Editing a minibinder against a DUF4157 domain

The starting design is a helical minibinder of 74 residues, and its target is a DUF4157 domain-containing protein from Cyanobacteriota.

Target sequence: MPLVRSLRQAGYTVLFAKPPVQGAYGATNARKKMVWLAPITVELGIARQALIHEAVHAAQGCPKGKLTTIGWSYGLLPVVEREMKGVLYRNYPHAKHDVEREAFMMQGHPKAFELIAAALKQRCR

Starting binder: SNKFEPYSSNKETLEYFLEEVEKDKKKGLKRLKRFLKGLEKLEKDENFSELFDEEFIQELKKELKKFVKKVESQ

Modelled complex:
């Protein structure tokens, strides 16, 4: 099933439009059930990664709009995990590391779309 | 430092690339071609299926391709 359809079946409005956050490549508002994918991500060649990232947050925000971790436990190559930890600590110094870690982890996961779609179906009744 | 977020409609997208080509023909064309290539990739990606209004995207591609041909003939 297409990821955009999975998001919409979970109650999300999915927009190919500039997000409400200035400078963002995408955004998820789990309370309002909205996902944005910024058109600039197409020019930059990162639309897939941006959609994956926001779709993880969409699943994390079900059912009640507060982001909670899905709880995926996938082994990453040690060098990838170390690089990801560095990014998280430099860019997200607050206690939201776990939810962002899941989103960044899925961007490189070969089954990202399937796993996110399953989480949406399970959590967003 | 307000970042410009250039793509919210067909008209705005067209105007953005017109301005970029006017500022620097080579760089503007390169970015426009990259955008067009990216759109064609996403149209083939089933996970982005139903994201785009088909009429909207085909009109946008047509106008941008027409613009590319015009600029390259100069």
């Amino acid at each position: 099933m297409p990821l955009v359809r999975s998001l919409r079946q979970a109650g999300y409005t999915v927009l190919f439009a500039k997000p409400p956050v200035q400078g963002a490549y995408g955004a998820t508002n789990a309370r309002k059930k909205m996902v944005w994918l910024a058109p600039i991500t197409v020019e930059l060649g990162i639309a897939r990664q941006a959609l994956i990232h926001e779709a993880v947050h969409a699943a994390q925000g079900c059912p009640k709009g507060k982001l909670t971790t899905i709880g995926w436990s996938y082994g990453l190559l040690p060098v990838v995990e170390r690089e990801m930890k560095g990014v998280l600590y430099r860019n997200y110094p607050h206690a939201k590391h776990d939810v962002e870690r899941e989103a960044f982890m899925m961007q490189g996961h070969p089954k990202a779309f399937e796993l996110i779609a399953a989480a949406l179906k399970q959590r967003c009744r | 430092s307000n970042k410009f977020e250039p793509y919210s409609s067909n008209k705005e997208t067209l105007e953005y690339f017109l301005e970029e080509v006017e500022k620097d023909k080579k760089k503007g064309l390169k970015r426009l071609k990259r955008f067009l290539k990216g759109l064609e990739k996403l149209e083939k990606d089933e996970n982005f299926s139903e994201l785009f209004d088909e009429e909207f995207i085909q009109e946008l591609k047509k106008e941008l391709k027409k613009f590319v041909k015009k600029v390259e003939s100069q």

The binder's second helix lies against the target's Phe16, Val42, Glu43 and Ala47. The loop that follows reaches a largely hydrophobic surface including the target's Val4, Leu37, Leu51 and Phe113. All structures and binding outcomes here are computed, and none has been checked by experiment. Each step edits the binder and is compared with the incumbent, the best design so far.

1. What happens if Tyr7, in the first helix, becomes Glu? Predicted binding is about the same, and the incumbent stays. Neither side chain keeps a lasting hold on the target, although the binder is modelled in a different pose.

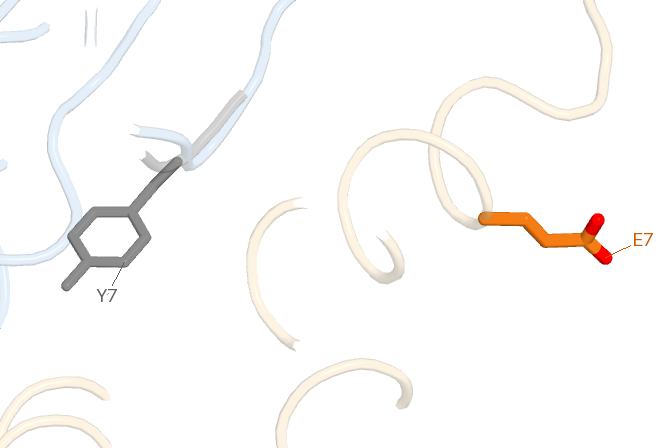
Tyr7 to Glu, with the old binder overlaid on the new pose and no target residue near enough to draw; close-ups show old side chains gray, new ones orange and target residues blue. Throughout, dashed lines are the polar contacts of just the one model drawn; some don't hold up in repeat predictions, and the text doesn't count them.

2. How does Phe35 to Ile, in the second helix, fare? The variant is a poorer predicted binder and is dropped. Phe35 rests against the target's Val42 and Glu43, whereas with Ile the binder cannot be placed reliably. A shorter, branched side chain probably cannot cover the same surface.

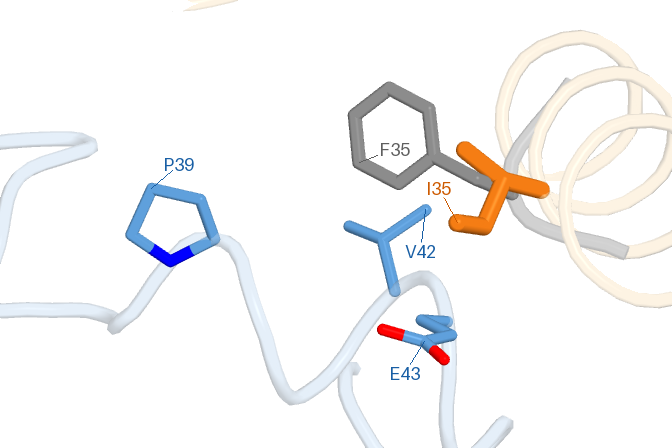
Phe35 to Ile, overlaid on the earlier pose, with the target's Pro39, Val42 and Glu43.

3. What about Arg31 to Lys, in the same helix? This is predicted to boost binding, and the variant becomes the incumbent. Lys still touches the target's Glu43 but loses the salt bridge Arg made, while the binder's Phe4 gains contact with the target's Ala17. That trade does not clearly explain the gain.

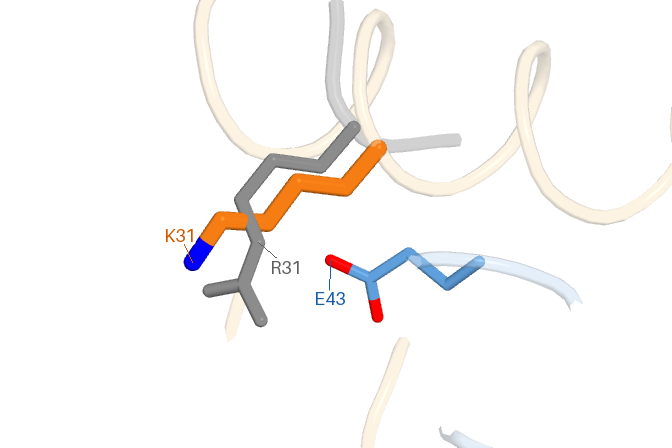
Arg31 to Lys, with the target's Glu43.

4. What follows from Tyr16 to Trp, in the first helix? Predicted binding holds level, so Tyr stays. Both rings lean on the target's Ile40, but Trp gives up the hydrogen bond to the target's Glu43, and the binder's Phe4 leaves the target's Ala17. Neither lost contact seems essential.

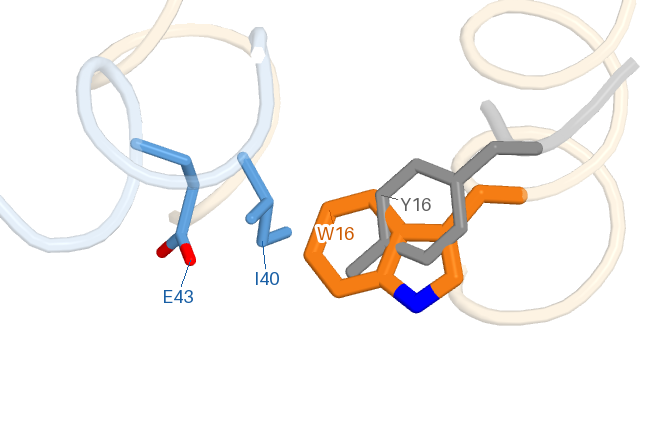
Tyr16 to Trp, with the target's Ile40 and Glu43.

5. Suppose Leu51, in the loop after the second helix, becomes Val? The variant is expected to be a much weaker binder and is set aside. Leu nestles among the target's Val4, Val14 and Phe16, and with Val no dependable pose emerges. Val is also hydrophobic, so the likely problem is its shorter reach and different shape.

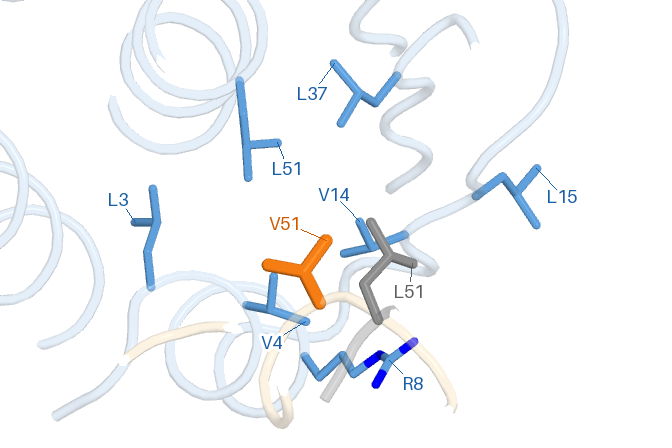
Leu51 to Val, overlaid on the earlier pose, with target residues including Val4, Val14 and Leu37.

6. What does Asp45 to Gln do in that loop? It is predicted to diminish binding sharply and is not kept. Asp forms a salt bridge with the target's Arg48, while neutral Gln only grazes the target's Gly45 and Arg48, and the binder sits differently. The lost charge may contribute, but its effect cannot be separated from the change of pose.

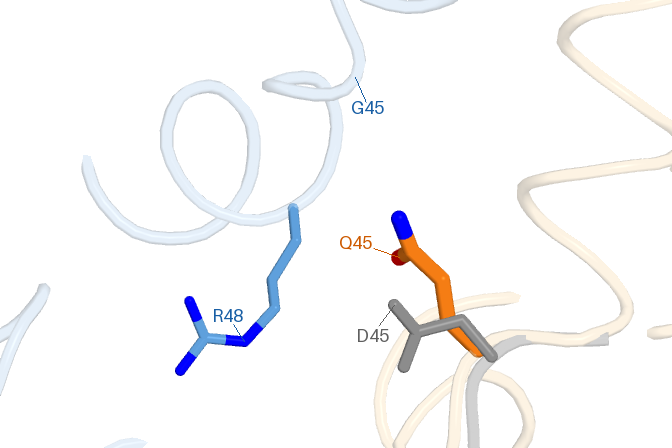
Asp45 to Gln, with the old binder overlaid on the new pose, beside the target's Gly45 and Arg48.

7. And Ser8 to Glu, in the first helix? The result is a better predicted binder and the new incumbent, carrying Glu8 and Lys31. Neither Ser nor Glu engages the target consistently, so contacts offer no explanation. Glu generally favors a helix more than Ser does, which might help.

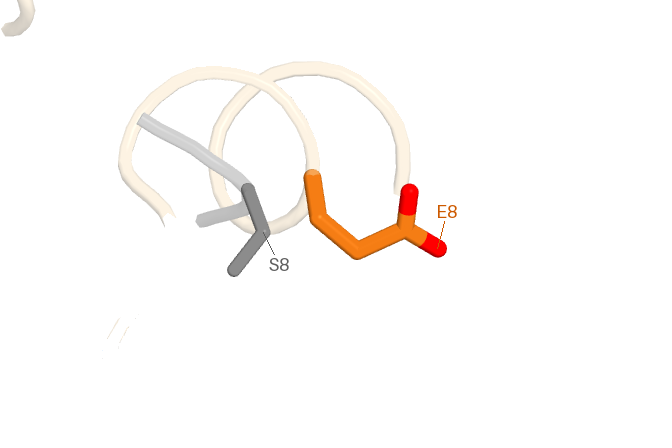
Ser8 to Glu, with no target residue near enough to draw.

8. What comes of the neighboring edit, Ser9 to Glu? Expect a far weaker binder, leaving the incumbent in place. Ser brushes the target's Phe16 and Ala17. Glu, in a changed pose, forms a salt bridge with the target's Arg8 and touches its Thr13, Val14 and Leu15. New contacts need not be a gain when the whole binder moves.

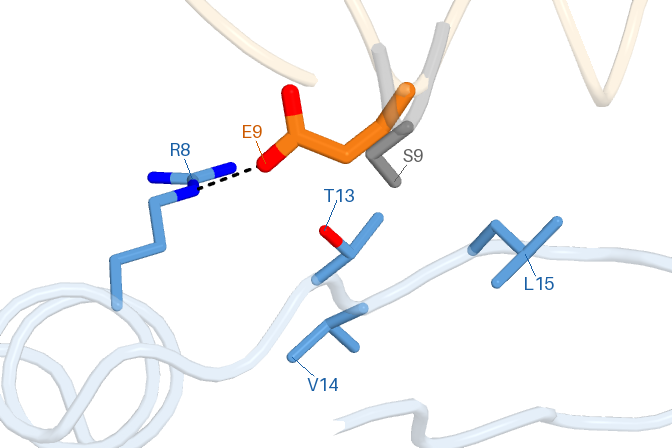
Ser9 to Glu, with the old binder overlaid on the new pose, beside the target's Arg8, Thr13, Val14 and Leu15.

9. How does the binder take Leu51 to Arg? It becomes a much poorer predicted binder, so Leu stays. Leu contacts the target's Val4, Val14, Leu15 and Phe16, while Arg leaves the binder's placement uncertain. A long, charged side chain presumably suits this oily patch badly. Together with Val, it suggests that both fit and hydrophobicity matter.

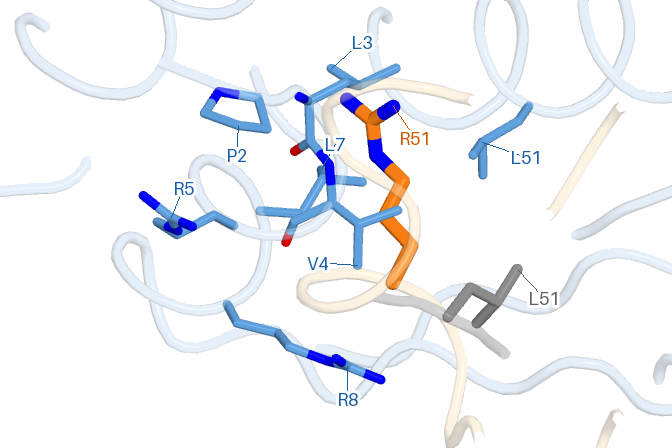
Leu51 to Arg, overlaid on the earlier pose, with target residues including Val4, Arg5 and Arg8.

10. What if Phe4, near the N-terminus, becomes Glu? Expected binding hardly moves, and the incumbent stands. Phe touches the target's Leu15 and Ala17; Glu lets go, though the binder's Asn2 now meets Leu15. The binder's Asp45 also loses its salt bridge to the target's Arg48, so that bridge alone may not explain step 6.

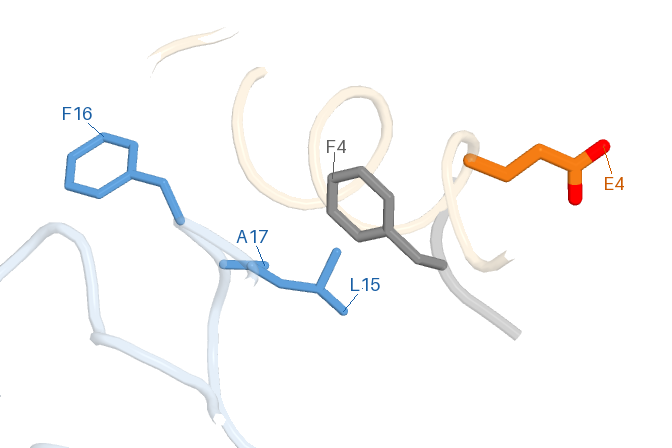
Phe4 to Glu, with the target's Leu15, Phe16 and Ala17.

11. Where does Phe67 to Leu, in the third helix, lead? The variant is expected to be a stronger binder and takes over as incumbent, keeping Glu8 and Lys31. Neither residue has a persistent target contact, and the binder's Leu39 loses touch with the target's Val42. The interface does not account for the gain, which may come from the binder's own packing.

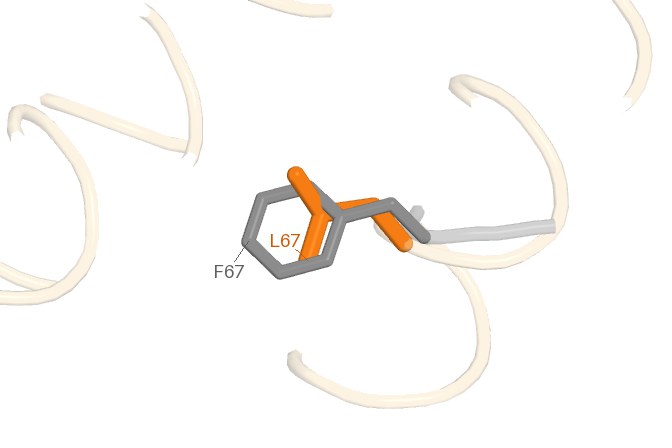
Phe67 to Leu, with no target residue near enough to draw.

12. What does Ser9 to Glu do in this new incumbent? It is predicted to diminish binding, so Ser remains. Ser now donates a hydrogen bond to the backbone of the target's Phe16 and touches its Ala17. Glu keeps the Ala17 contact but bonds to the backbone of the target's Lys18, and the binder's Glu5 leaves the target's Leu15. Both attempts suggest that a small residue fits better beside this strand.

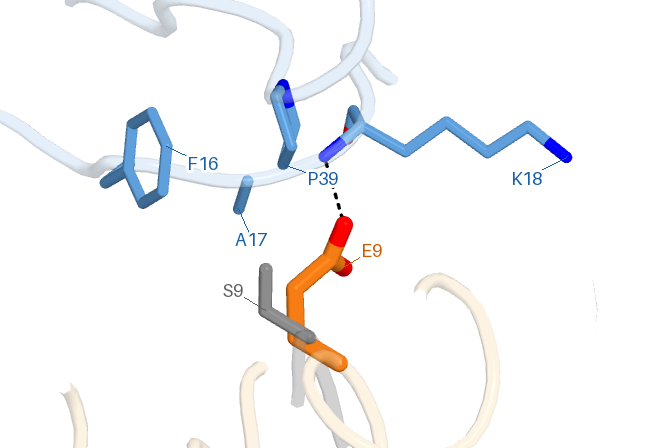
Ser9 to Glu, with the target's Phe16, Ala17, Lys18 and Pro39.

13. What of the binder's Glu43 to Met, in the second helix? Predicted binding is essentially unchanged, and the edit is not adopted. Neither side chain settles against the target, and the binder's Phe48 loses contact with the target's Ala47 at no evident cost.

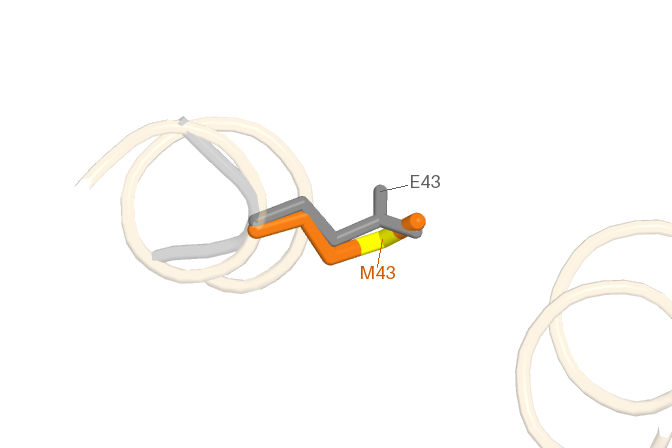
The binder's Glu43 to Met, with no target residue near enough to draw.

14. Now what about Phe35 to Asp? This gives a far poorer predicted binder and is discarded. Phe covers the target's Pro39, Val42 and Glu43, whereas Asp yields no trustworthy pose. Like Ile, Asp lacks the broad ring, and it would also bring negative charge near the target's Glu43, perhaps explaining the larger loss.

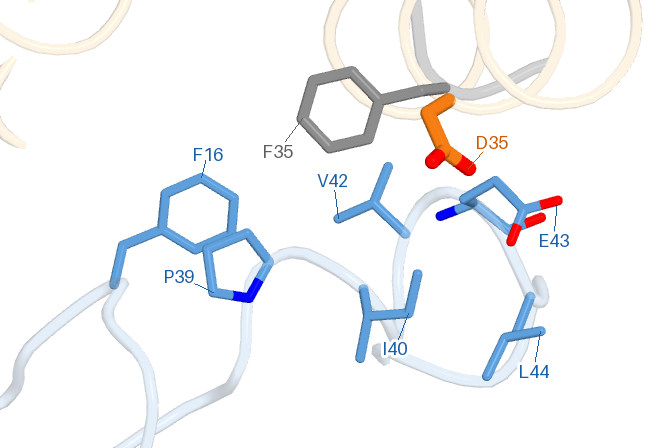
Phe35 to Asp, overlaid on the earlier pose, with target residues including Pro39, Val42 and Glu43.

15. What results from Phe48 to Trp, in the loop after the second helix? The edit is predicted to diminish binding greatly, so Phe stays. Both rings touch the target's Ala47, Arg48 and Leu51, but Trp trades the target's Phe113 for its Leu37. The binder's Phe56 gains the target's Phe16, while the binder's Glu5 and Leu51 lose the target's Leu15, and its Glu50 loses the target's Val4. The larger ring may unsettle the surrounding fit.

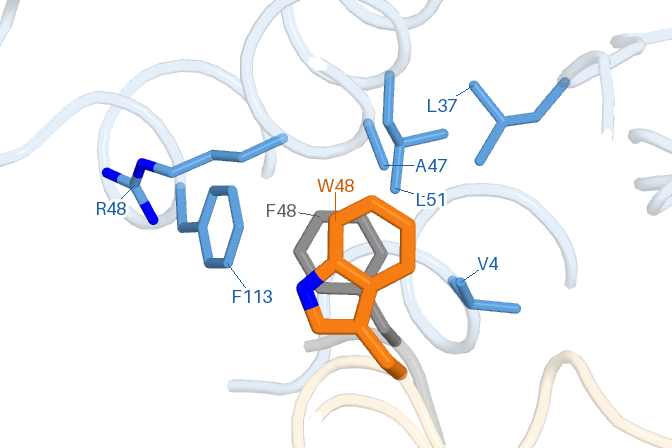
Phe48 to Trp, with target residues including Leu37, Ala47, Arg48, Leu51 and Phe113.

16. And if Phe48 becomes Leu? A much weaker binder is expected, and the incumbent holds. Leu reaches the same target residues as Phe, yet the binder's Glu5, Phe17 and Leu39 lose the target's Leu15, Glu43 and Phe16, respectively. With larger and smaller replacements both costing distant contacts, Phe's shape probably helps seat the whole binder.

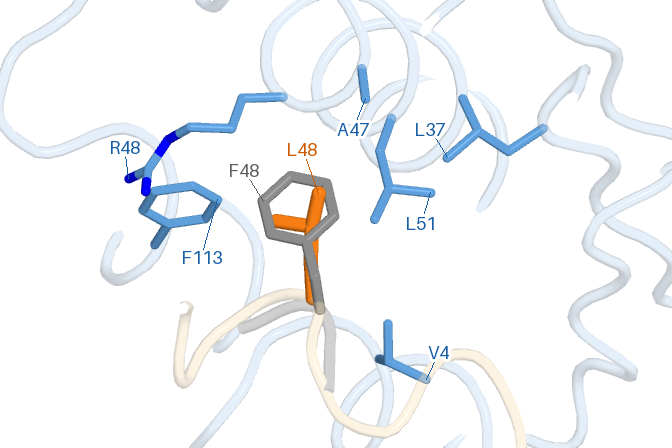
Phe48 to Leu, with target residues including Ala47, Arg48, Leu51 and Phe113.

The best design overall carries Ser8 to Glu, Arg31 to Lys and Phe67 to Leu. It is a far better predicted binder than the start, with a confidently modelled interface.

Final binder: SNKFEPYESNKETLEYFLEEVEKDKKKGLKKLKRFLKGLEKLEKDENFSELFDEEFIQELKKELKKLVKKVESQ

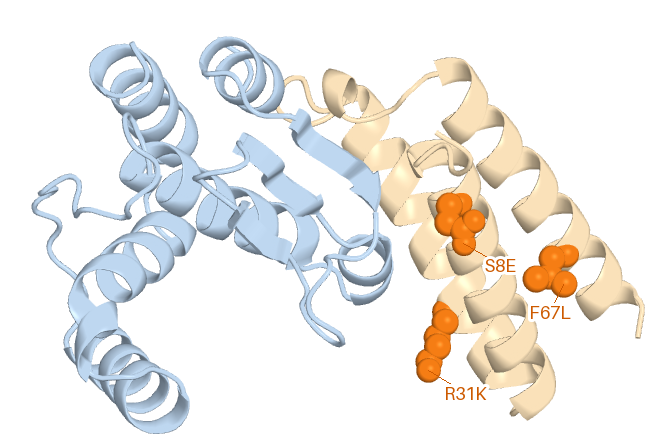
The whole final complex, with the target pale blue, the binder pale orange and the side chains that differ from the start as orange spheres.

So what does this target want? The predictions favor well-fitted hydrophobic side chains on the binder: Phe35 over the target's Pro39, Val42 and Glu43; Phe48 against its Ala47, Arg48, Leu51 and Phe113; and Leu51 among its Val4, Val14, Leu15 and Phe16. They also favor a small Ser9 beside the target's strand, Asp over Gln at binder position 45, and Lys over Arg at 31. Away from the interface, Glu8 and Leu67 are preferred, for uncertain reasons.

Other modelled contacts go untested by any edit. The binder's Asn47 hydrogen bonds to the backbone of the target's Leu3 and Val4, and the binder's Arg34 and Glu50 form salt bridges with the target's Glu43 and Arg5, respectively. The changes to avoid, by these predictions, are Glu at binder position 9, charge at 35 or 51, and resizing the side chain at 35, 48 or 51, even when it stays hydrophobic.